# A nanobody against a Thermosipho TetR-family regulator

The starting design is a nanobody set against the helices of a putative TetR-family transcriptional regulator from Thermosipho. All structures and binding outcomes described here come from computation, not measurement.

Target sequence: MTKKEKIIKYALKEFAEKGFLAASTNTISKASKVSKGAIFYHFKNKENLYIECFKKIQGEYEKEFLKFYSKNTHLDFFEFLIKWSYKKIEIAKEKPEYLQFFKTVESIPESLKEKIFKLNQEIYSKYIPYFSEKFEKLELKENMDRNFSFKITFEILEYFSKKYYYEFESNLEKIMEEIEKVINIIKFGILK

Starting nanobody, numbered sequentially along its chain: QVQLQESGGGLEQAGDSLRLSCAASGLIFSISDMGWFRQAPGKEREFVAYINGIGGSTYYTNSVKGRFTISRDNAKNTVYLQMNSLKPEDTAVYYCARIRWHDFLMPGAAEFYWGQGTQVTVSS

The two are predicted to dock like this:
């Protein structure tokens, strides 16, 4: 593991736990066993370090998603959604700091917001086609607007997943249990 | 289609107040986070204020804290920026932003939509 990789590993945990403003480069230095000077040399400032932590997490989700996708090309849209969701739960159990880190995006300072929001948009743009291609293969009820059905399916699932995250205090198994009930209602509503 | 239409900009004097509005169209407005950004001449666009869809928490840049208030009316699909005690340094084009989080699709994914902007000019 390189010095840069060590710094990112421990910075990610510190940011996830404390948020951007309260995160301490002194704590990161101690935990990583890398000097503050070396941290500054590699990243220049705390803002760049945060961005690199964000990119590290995104890259790991990308790697896992592409591997998952290649092994599951036969699944229909809803099977794919459910199985990908369980894969995300596995990642979250192994690396709980990843979801905790992404939650800190809501409270980052102004200097970071536009840069991080651009990264958020790039992720959406890159991965939405994988889902829309599978949705196109579904046989929908007569008179269903296909584009609207795709959009509303994700609107509903994004809403309830966020709502349940708060209600069940991040109990991912309970959240997914309830999400599967929502998925069943959507399927009954739109599929032939 | 998500569309954003700002209104309420204008010419004001220092110490005056002004209220910006942003009407949003599209599917579920109440789950969208909303924000205001501004861009002064020759400067990069900067964050001003942000309001969560779920929970309604608000966040402000330090230079406007205590003077500006972001609020939303989900029945009208509208977000507001109440700007009090205006200063010449508040002069900028103000942009409404709509943020849709897609963490269920892929952690960290979001859609962003920008309005066309409304000019606010504050004279000394």
């Amino acid at each position: 593991m390189t010095k840069k990789e060590k710094i990112i590993k421990y910075a990610l945990k510190e940011f996830a736990e404390k948020g951007f403003l309260a995160a301490s480069t002194n704590t990161i230095s101690k935990a990583s066993k890398v000097s503050k000077g070396a941290i500054f040399y590699h990243f220049k400032n705390k803002e760049n370090l945060y961005i690199e932590c964000f990119k590290k997490i995104q890259g790991e989700y990308e790697k896992e998603f592409l591997k998952f996708y290649s092994k599951n090309t036969h699944l229909d849209f809803f099977e794919f959604l459910i199985k990908w969701s369980y894969k995300k739960i596995e990642i979250a159990k192994e690396k709980p700091e990843y979801l905790q880190f992404f939650k800190t995006v809501e409270s980052i300072p102004e200097s970071l917001k536009e840069k991080i929001f651009k990264l958020n948009q790039e992720i959406y743009s890159k991965y939405i086609p994988y889902f829309s291609e599978k949705f196109e293969k579904l046989e929908l009820k007569e008179n269903m607007d296909r584009n609207f059905s795709f959009k509303i399916t994700f609107e509903i699932l994004e809403y309830f997943s966020k709502k349940y995250y708060y209600e069940f205090e991040s109990n991912l198994e309970k959240i997914m249990e309830e999400i599967e009930k929502v998925i069943n209602i959507i399927k009954f509503g739109i599929l032939k | 289609q998500v569309q954003l239409q700002e209104s309420g900009g204008g010419l004001e004097q220092a110490g005056d107040s002004l209220r910006l509005s942003c009407a949003a169209s599209g599917l579920i407005f109440s789950i969208s986070d909303m924000g205001w950004f501004r861009q002064a001449p020759g400067k990069e666009r900067e964050f001003v204020a942000y309001i969560n869809g779920i929970g309604g928490s608000t966040y402000y840049t330090n230079s406007v804290k205590g003077r500006f208030t972001i609020s939303r009316d989900n029945a009208k699909n509208t977000v507001y920026l109440q700007m009090n005690s205006l200063k010449p340094e508040d002069t900028a084009v103000y942009y409404c932003a709509r943020i849709r989080w897609h963490d269920f699709l892929m952690p960290g994914a979001a859609e962003f939509y920008w309005g066309q902007g409304t000019q606010v000019t504050v004279s000394s």

The binder's CDR3 loop forms the core of the interface. Its Phe104, Leu105, Met106 and Pro107 lie among largely hydrophobic side chains, while its backbone hydrogen-bonds to target Trp84, Lys88, Asn120, Gln121 and Glu158. CDR1 and CDR2 rest along the target stretch from Phe148 to Lys162, and the framework meets target Glu110, Lys113 and Phe117. Each mutant is made from, and compared with, the best design so far, called the template.

## CDR2 and the return strand of CDR3

N52R, in CDR2, is predicted to leave the stability of the complex about the same. Binder Asn52 only grazes target Glu106, whereas arginine forms a salt bridge with it and a hydrogen bond to target Tyr166. The new positive charge also sits near target Lys162, which may cancel the benefit. The change is not kept.

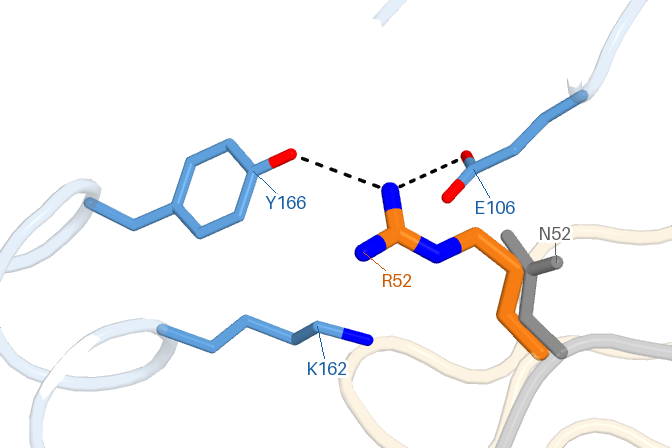
N52R, with the old side chain in gray, the new one in orange, and target Glu106, Lys162 and Tyr166 in blue. These views use one predicted model apiece and draw its polar contacts as dashes; the text follows the consensus of the predictions, so the two can differ.

The CDR3 mutant E111A is expected to bind about as well as the template. Alanine rests against target Tyr124 just as glutamate does, suggesting that this contact does not need the carboxylate. A salt bridge appears between binder Arg98 and target Glu155, but some CDR3 packing is lost. The starting design remains the template.

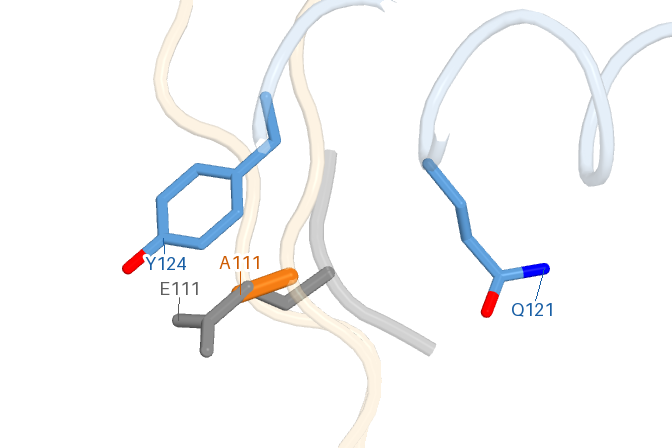
E111A beside target Gln121 and Tyr124.

Together, I54M in CDR2 and A110V in CDR3 are predicted to stabilize the complex. Methionine retains isoleucine's contacts with target Tyr159 and Lys162, and its longer chain also reaches Lys163. Valine preserves the backbone-to-backbone hydrogen bond with target Asn120 and adds packing against that residue. Both changes plausibly improve the fit, though their contributions cannot be separated. This double mutant becomes the template.

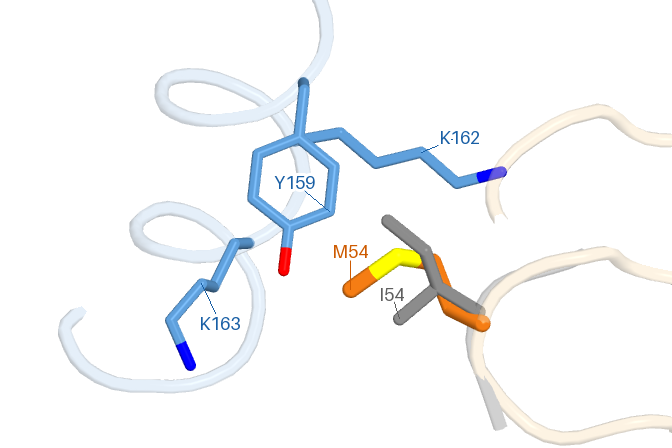
I54M beside target Tyr159, Lys162 and Lys163.

## The pocket around binder Leu105

L105I, in the middle of CDR3, makes little difference to predicted stability, and the template stands. Like leucine, isoleucine lies against target Tyr127, Ile128, Phe131 and Phe154 and hydrogen-bonds through its backbone to Trp84. It loses the backbone bond to target Glu158 but gains contact with Tyr124. The pocket appears to accept either of these equally sized aliphatic side chains.

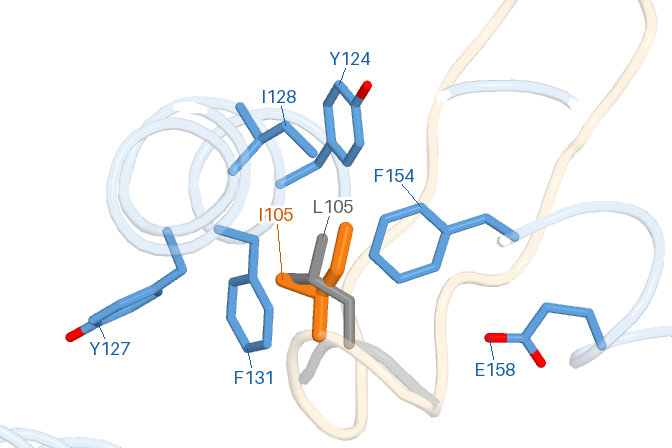
L105I among target Tyr124, Tyr127, Ile128, Phe131, Phe154 and Glu158.

At the same position, L105P is predicted to destabilize the complex severely. No reliable binding arrangement emerges, so new contacts cannot be assigned. Proline lacks an amide hydrogen and restricts the main chain, which probably suits it poorly to a site where leucine's backbone bonds to target Trp84 and Glu158.

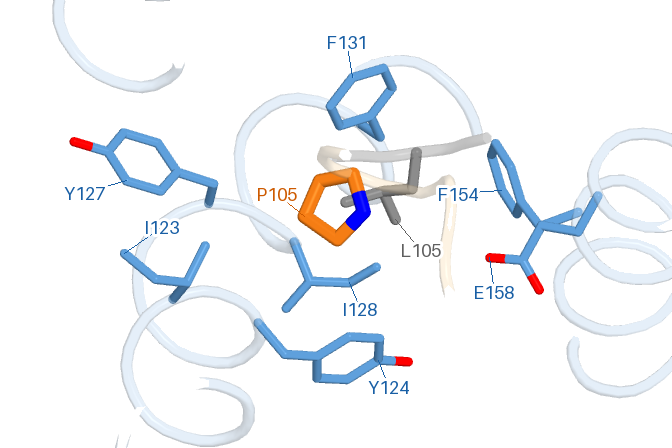
L105P with nearby target residues, including Tyr127, Phe131, Phe154 and Glu158.

The L105R mutant is expected to be a much weaker binder. Its placement on the target is also too uncertain to interpret. A likely difficulty is the cost of burying a long, charged side chain among the aromatic and aliphatic groups that surround leucine.

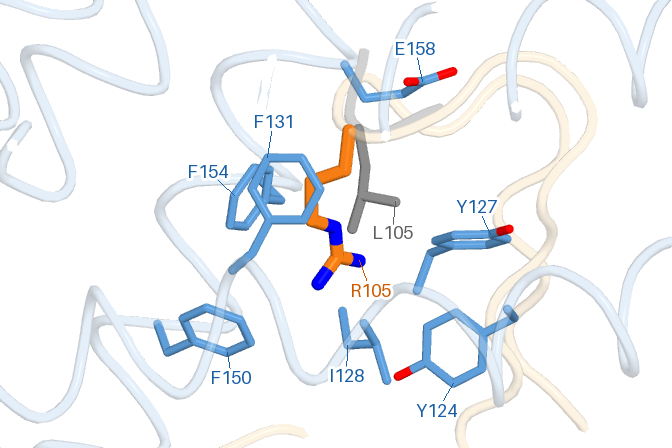
L105R with nearby target residues, including Tyr127, Ile128, Phe131, Phe150 and Phe154.

## Contacts across the three loops

Combining L27F in CDR1 with F104Y in CDR3 is predicted to destabilize the complex greatly. Binder Leu27 lies against target Phe148, Lys151, Ile152 and Glu155, while phenylalanine merely brushes Glu155. Binder Tyr104 stays in the site formed by target Leu81, Leu157 and Ile179, but loses its backbone bond to Glu158. Lost CDR1 packing and a hydroxyl in nonpolar surroundings could both contribute.

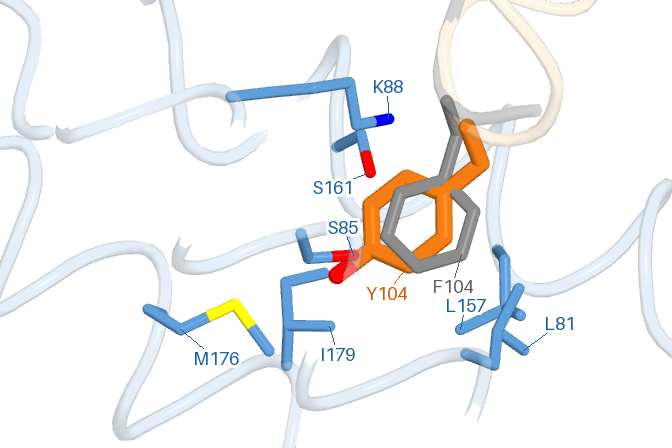
F104Y among target Leu81, Ser85, Lys88, Leu157, Ser161, Met176 and Ile179.

Pairing L27F with Y59N in CDR2 gives what is expected to be a weaker binder. Phenylalanine again fails to reproduce leucine's packing. Binder Tyr59 hydrogen-bonds to target Glu106 and rests against Glu106 and Ser107; the shorter asparagine exchanges these interactions for contact with target Lys113. Both positions give something up, so neither can be singled out.

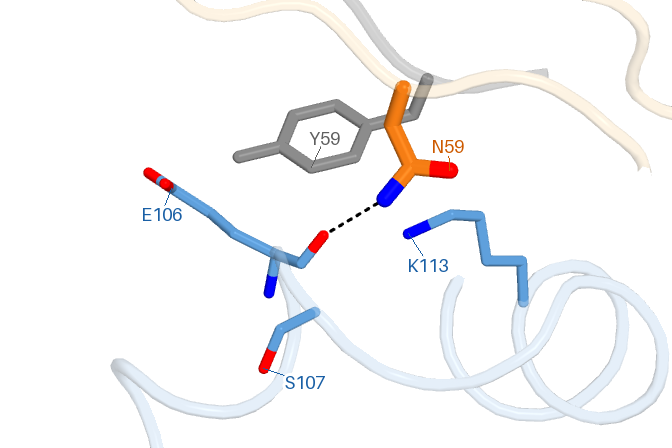
Y59N beside target Glu106, Ser107 and Lys113.

With H102F and M106L, both in CDR3, the nanobody is expected to be a far weaker binder. In the template, binder His102 touches target Tyr124 and Glu158, and binder Met106 fits among target Tyr61, Phe65, Trp84, Ile123 and Tyr127. The mutant cannot be placed with confidence. Branched leucine may fit poorly where flexible methionine lies, but this pair does not isolate either change.

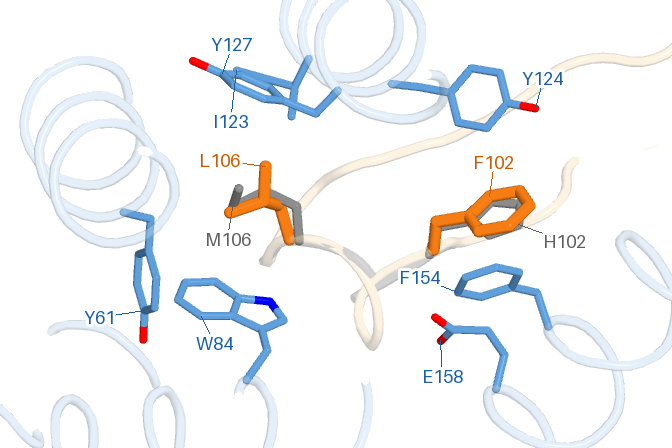
H102F and M106L with nearby target residues, including Tyr61, Trp84, Tyr124, Tyr127 and Glu158.

## Around target Glu155, Glu158 and Tyr159

R98E, at the base of CDR3, is predicted to stabilize the complex. Binder Arg98 forms a salt bridge with target Glu155, whereas glutamate has no lasting contact with the target, so the local chemistry does not explain the gain. The effect may be indirect: binder Ile28, Ile31 and Met54 gain packing against target Tyr159, Lys162 and Tyr166, respectively. R98E joins I54M and A110V in the template.

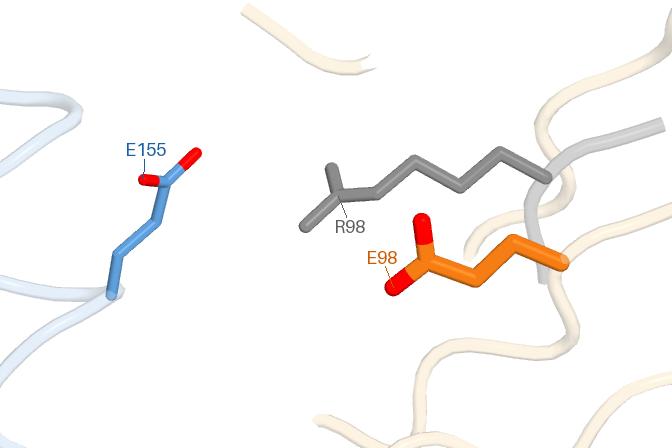
R98E beside target Glu155.

On this template, H102F alone is predicted to destabilize the complex. Both rings touch target Tyr124 and Glu158, but polar histidine may be the better neighbor for a carboxylate. Elsewhere, binder Trp101 loses contact with target Val105, and binder Glu111 loses its hydrogen bond to target Tyr124. H102F may therefore account for part of the earlier loss with M106L.

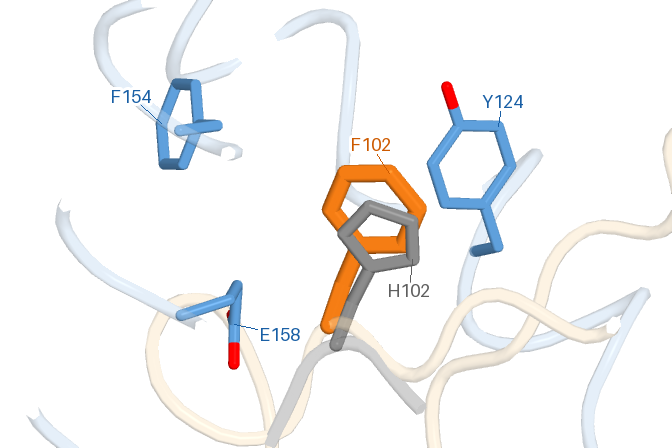
H102F beside target Tyr124, Phe154 and Glu158.

The CDR1 mutant I28P is expected to be a weaker binder. Isoleucine leans on target Glu155 and Tyr159, while proline maintains no contact with the target. Binder Ile31 also parts from target Lys162, suggesting that proline alters the loop's shape as well as removing a packing surface.

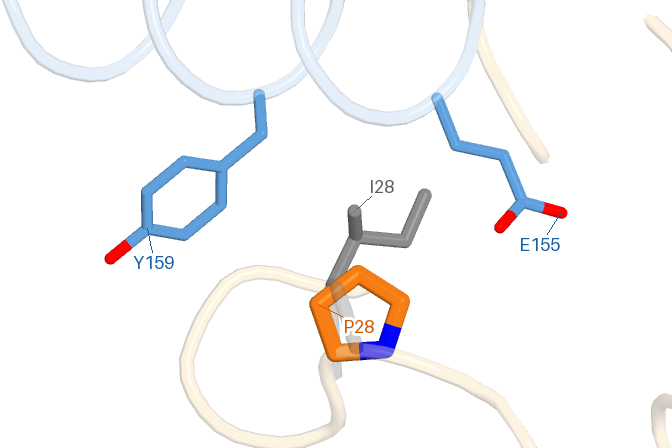
I28P beside target Glu155 and Tyr159.

## The center of CDR3

G108L is predicted to destabilize the complex markedly. Leucine keeps glycine's backbone bond to target Asn120 and adds contacts with target Phe54 and Phe102. However, binder Tyr50 loses its packing against target Glu106, and binder Trp101 shifts from target Val105 to Phe117. Making room for a side chain here may cost more than the added contacts return.

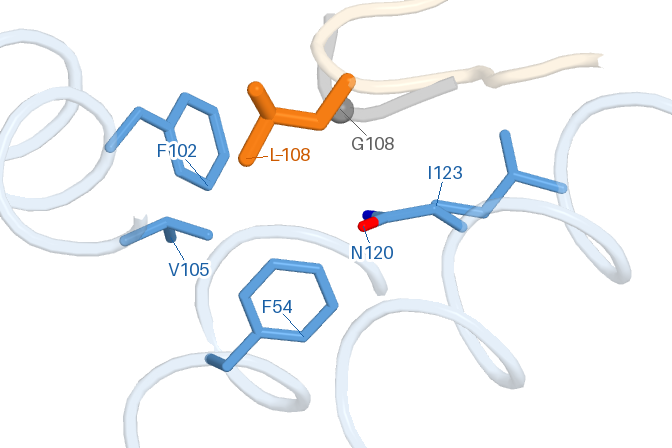
G108L among target Phe54, Phe102, Val105, Asn120 and Ile123.

The mutant carrying F104Y and G108R is expected to be a weaker binder. Tyrosine adds a hydrogen bond to target Ser85 and keeps both backbone bonds, but no longer packs against target Glu158 or Ser161. Arginine reaches target Phe54 and Phe102, as leucine does, and binder Asp103 comes close to the like-charged target Glu158. The result is consistent with a preference for glycine at 108, although either change could be responsible.

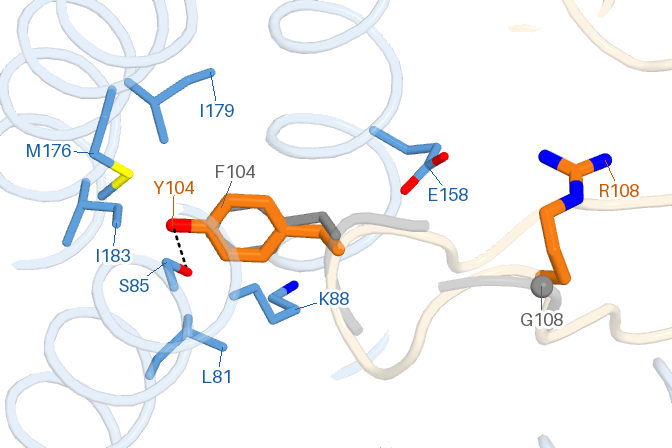
F104Y and G108R with target residues including Leu81, Ser85, Lys88, Glu158 and Ile179.

L105A is predicted to destabilize the complex. Alanine still touches target Phe131 and Phe154, but loses Tyr127, Ile128 and the backbone bond to Glu158, and CDR1 contacts rearrange. Since isoleucine gives up the same bond at no evident cost, incomplete filling of the pocket is the likelier cause.

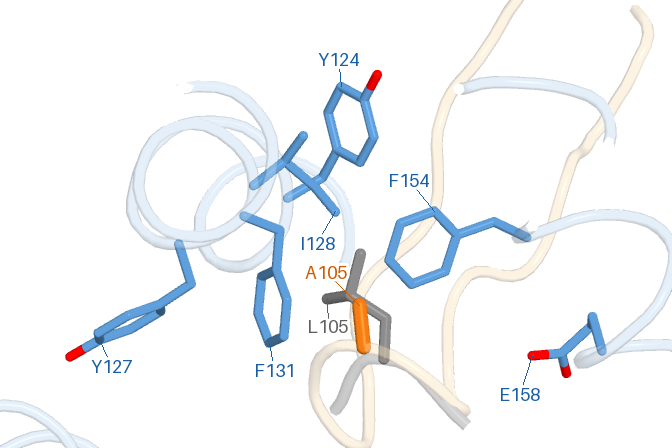
L105A among target Tyr124, Tyr127, Ile128, Phe131, Phe154 and Glu158.

## The rim and the core

S30W, in CDR1, is expected to make the nanobody neither a stronger nor a weaker binder. Serine scarcely reaches target Tyr159, while tryptophan lies against it. Added aromatic contact at this edge seems to bring little, and the template keeps serine.

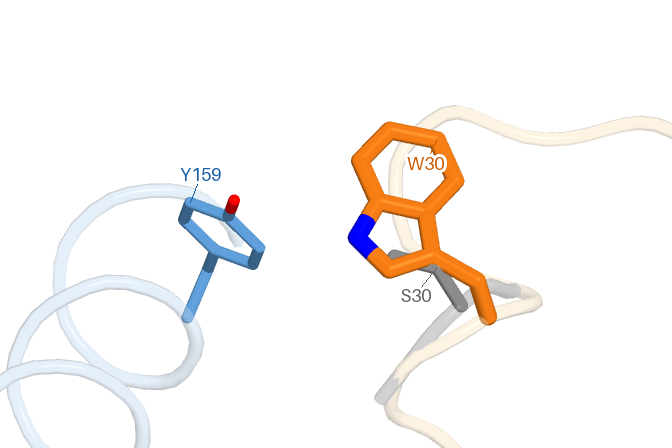
S30W beside target Tyr159.

In CDR3, D103A and L105T together are predicted to destabilize the complex substantially. Alanine retains aspartate's backbone bond to target Glu158 and adds one to Lys88. Threonine loses leucine's contacts with target Tyr127 and Ile128 and its backbone bond to Glu158. A small polar residue probably suits this pocket poorly, though removing the aspartate may matter too.

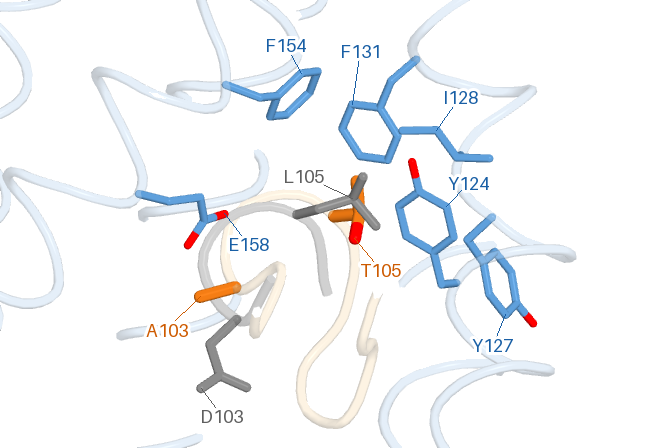
D103A and L105T with target Tyr124, Tyr127, Ile128, Phe131, Phe154 and Glu158.

The CDR2 mutant Y50W is expected to be a much weaker binder. Tyrosine contacts both target Glu106 and Phe117, whereas tryptophan keeps only Phe117. Hydrogen bonds from binder Tyr59 to target Glu106 and from binder Glu111 to target Tyr124 also disappear, suggesting that the larger ring disturbs the fit beyond its own site.

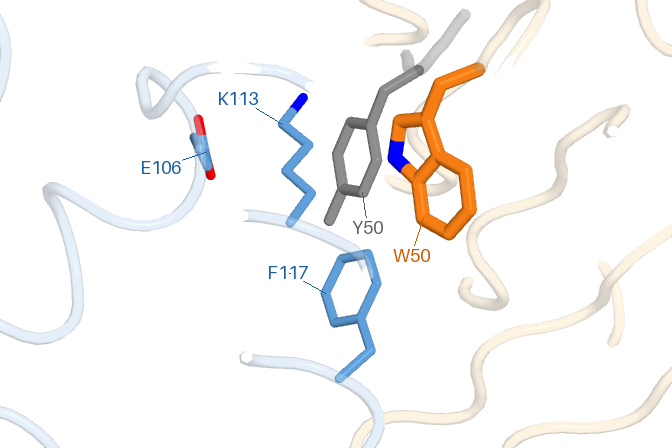
Y50W beside target Glu106, Lys113 and Phe117.

## The whole interface

The best design carries I54M, R98E and A110V. It is expected to be a much stronger binder than the starting nanobody, and its interface is predicted with confidence.

Final sequence: QVQLQESGGGLEQAGDSLRLSCAASGLIFSISDMGWFRQAPGKEREFVAYINGMGGSTYYTNSVKGRFTISRDNAKNTVYLQMNSLKPEDTAVYYCAEIRWHDFLMPGAVEFYWGQGTQVTVSS

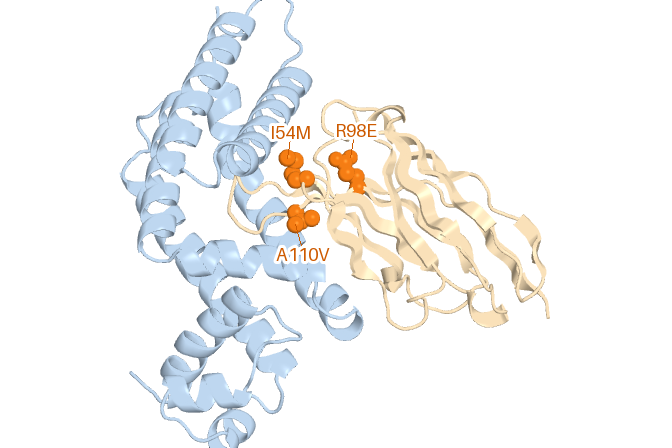
The final complex, with the target in pale blue, the binder in pale orange and the side chains changed by I54M, R98E and A110V as orange spheres.

The predictions favor a binder whose CDR3 fills the target's hydrophobic sites while its backbone bonds to target Trp84, Lys88, Asn120 and Glu158. Binder Phe104, Leu105, Met106 and Pro107 carry this core. Position 105 does best with leucine or isoleucine, 102 with histidine and 108 with glycine. Phenylalanine at 104 and methionine at 106 are worth keeping, although their replacements are tested only in pairs.

Around the core, the predictions favor binder Ile28 against target Glu155 and Tyr159, and binder Tyr50 against target Glu106 and Phe117, with less direct support for binder Leu27 and Tyr59. They also favor Met54 together with Val110 in the binder, and glutamate over arginine at 98 despite the lost salt bridge.

They argue against proline at binder positions 28 or 105, a small or positively charged side chain at 105, and extra bulk at 50 or 108. New contacts at the rim, such as those of binder Trp30 or Arg52, do not by themselves improve predicted binding.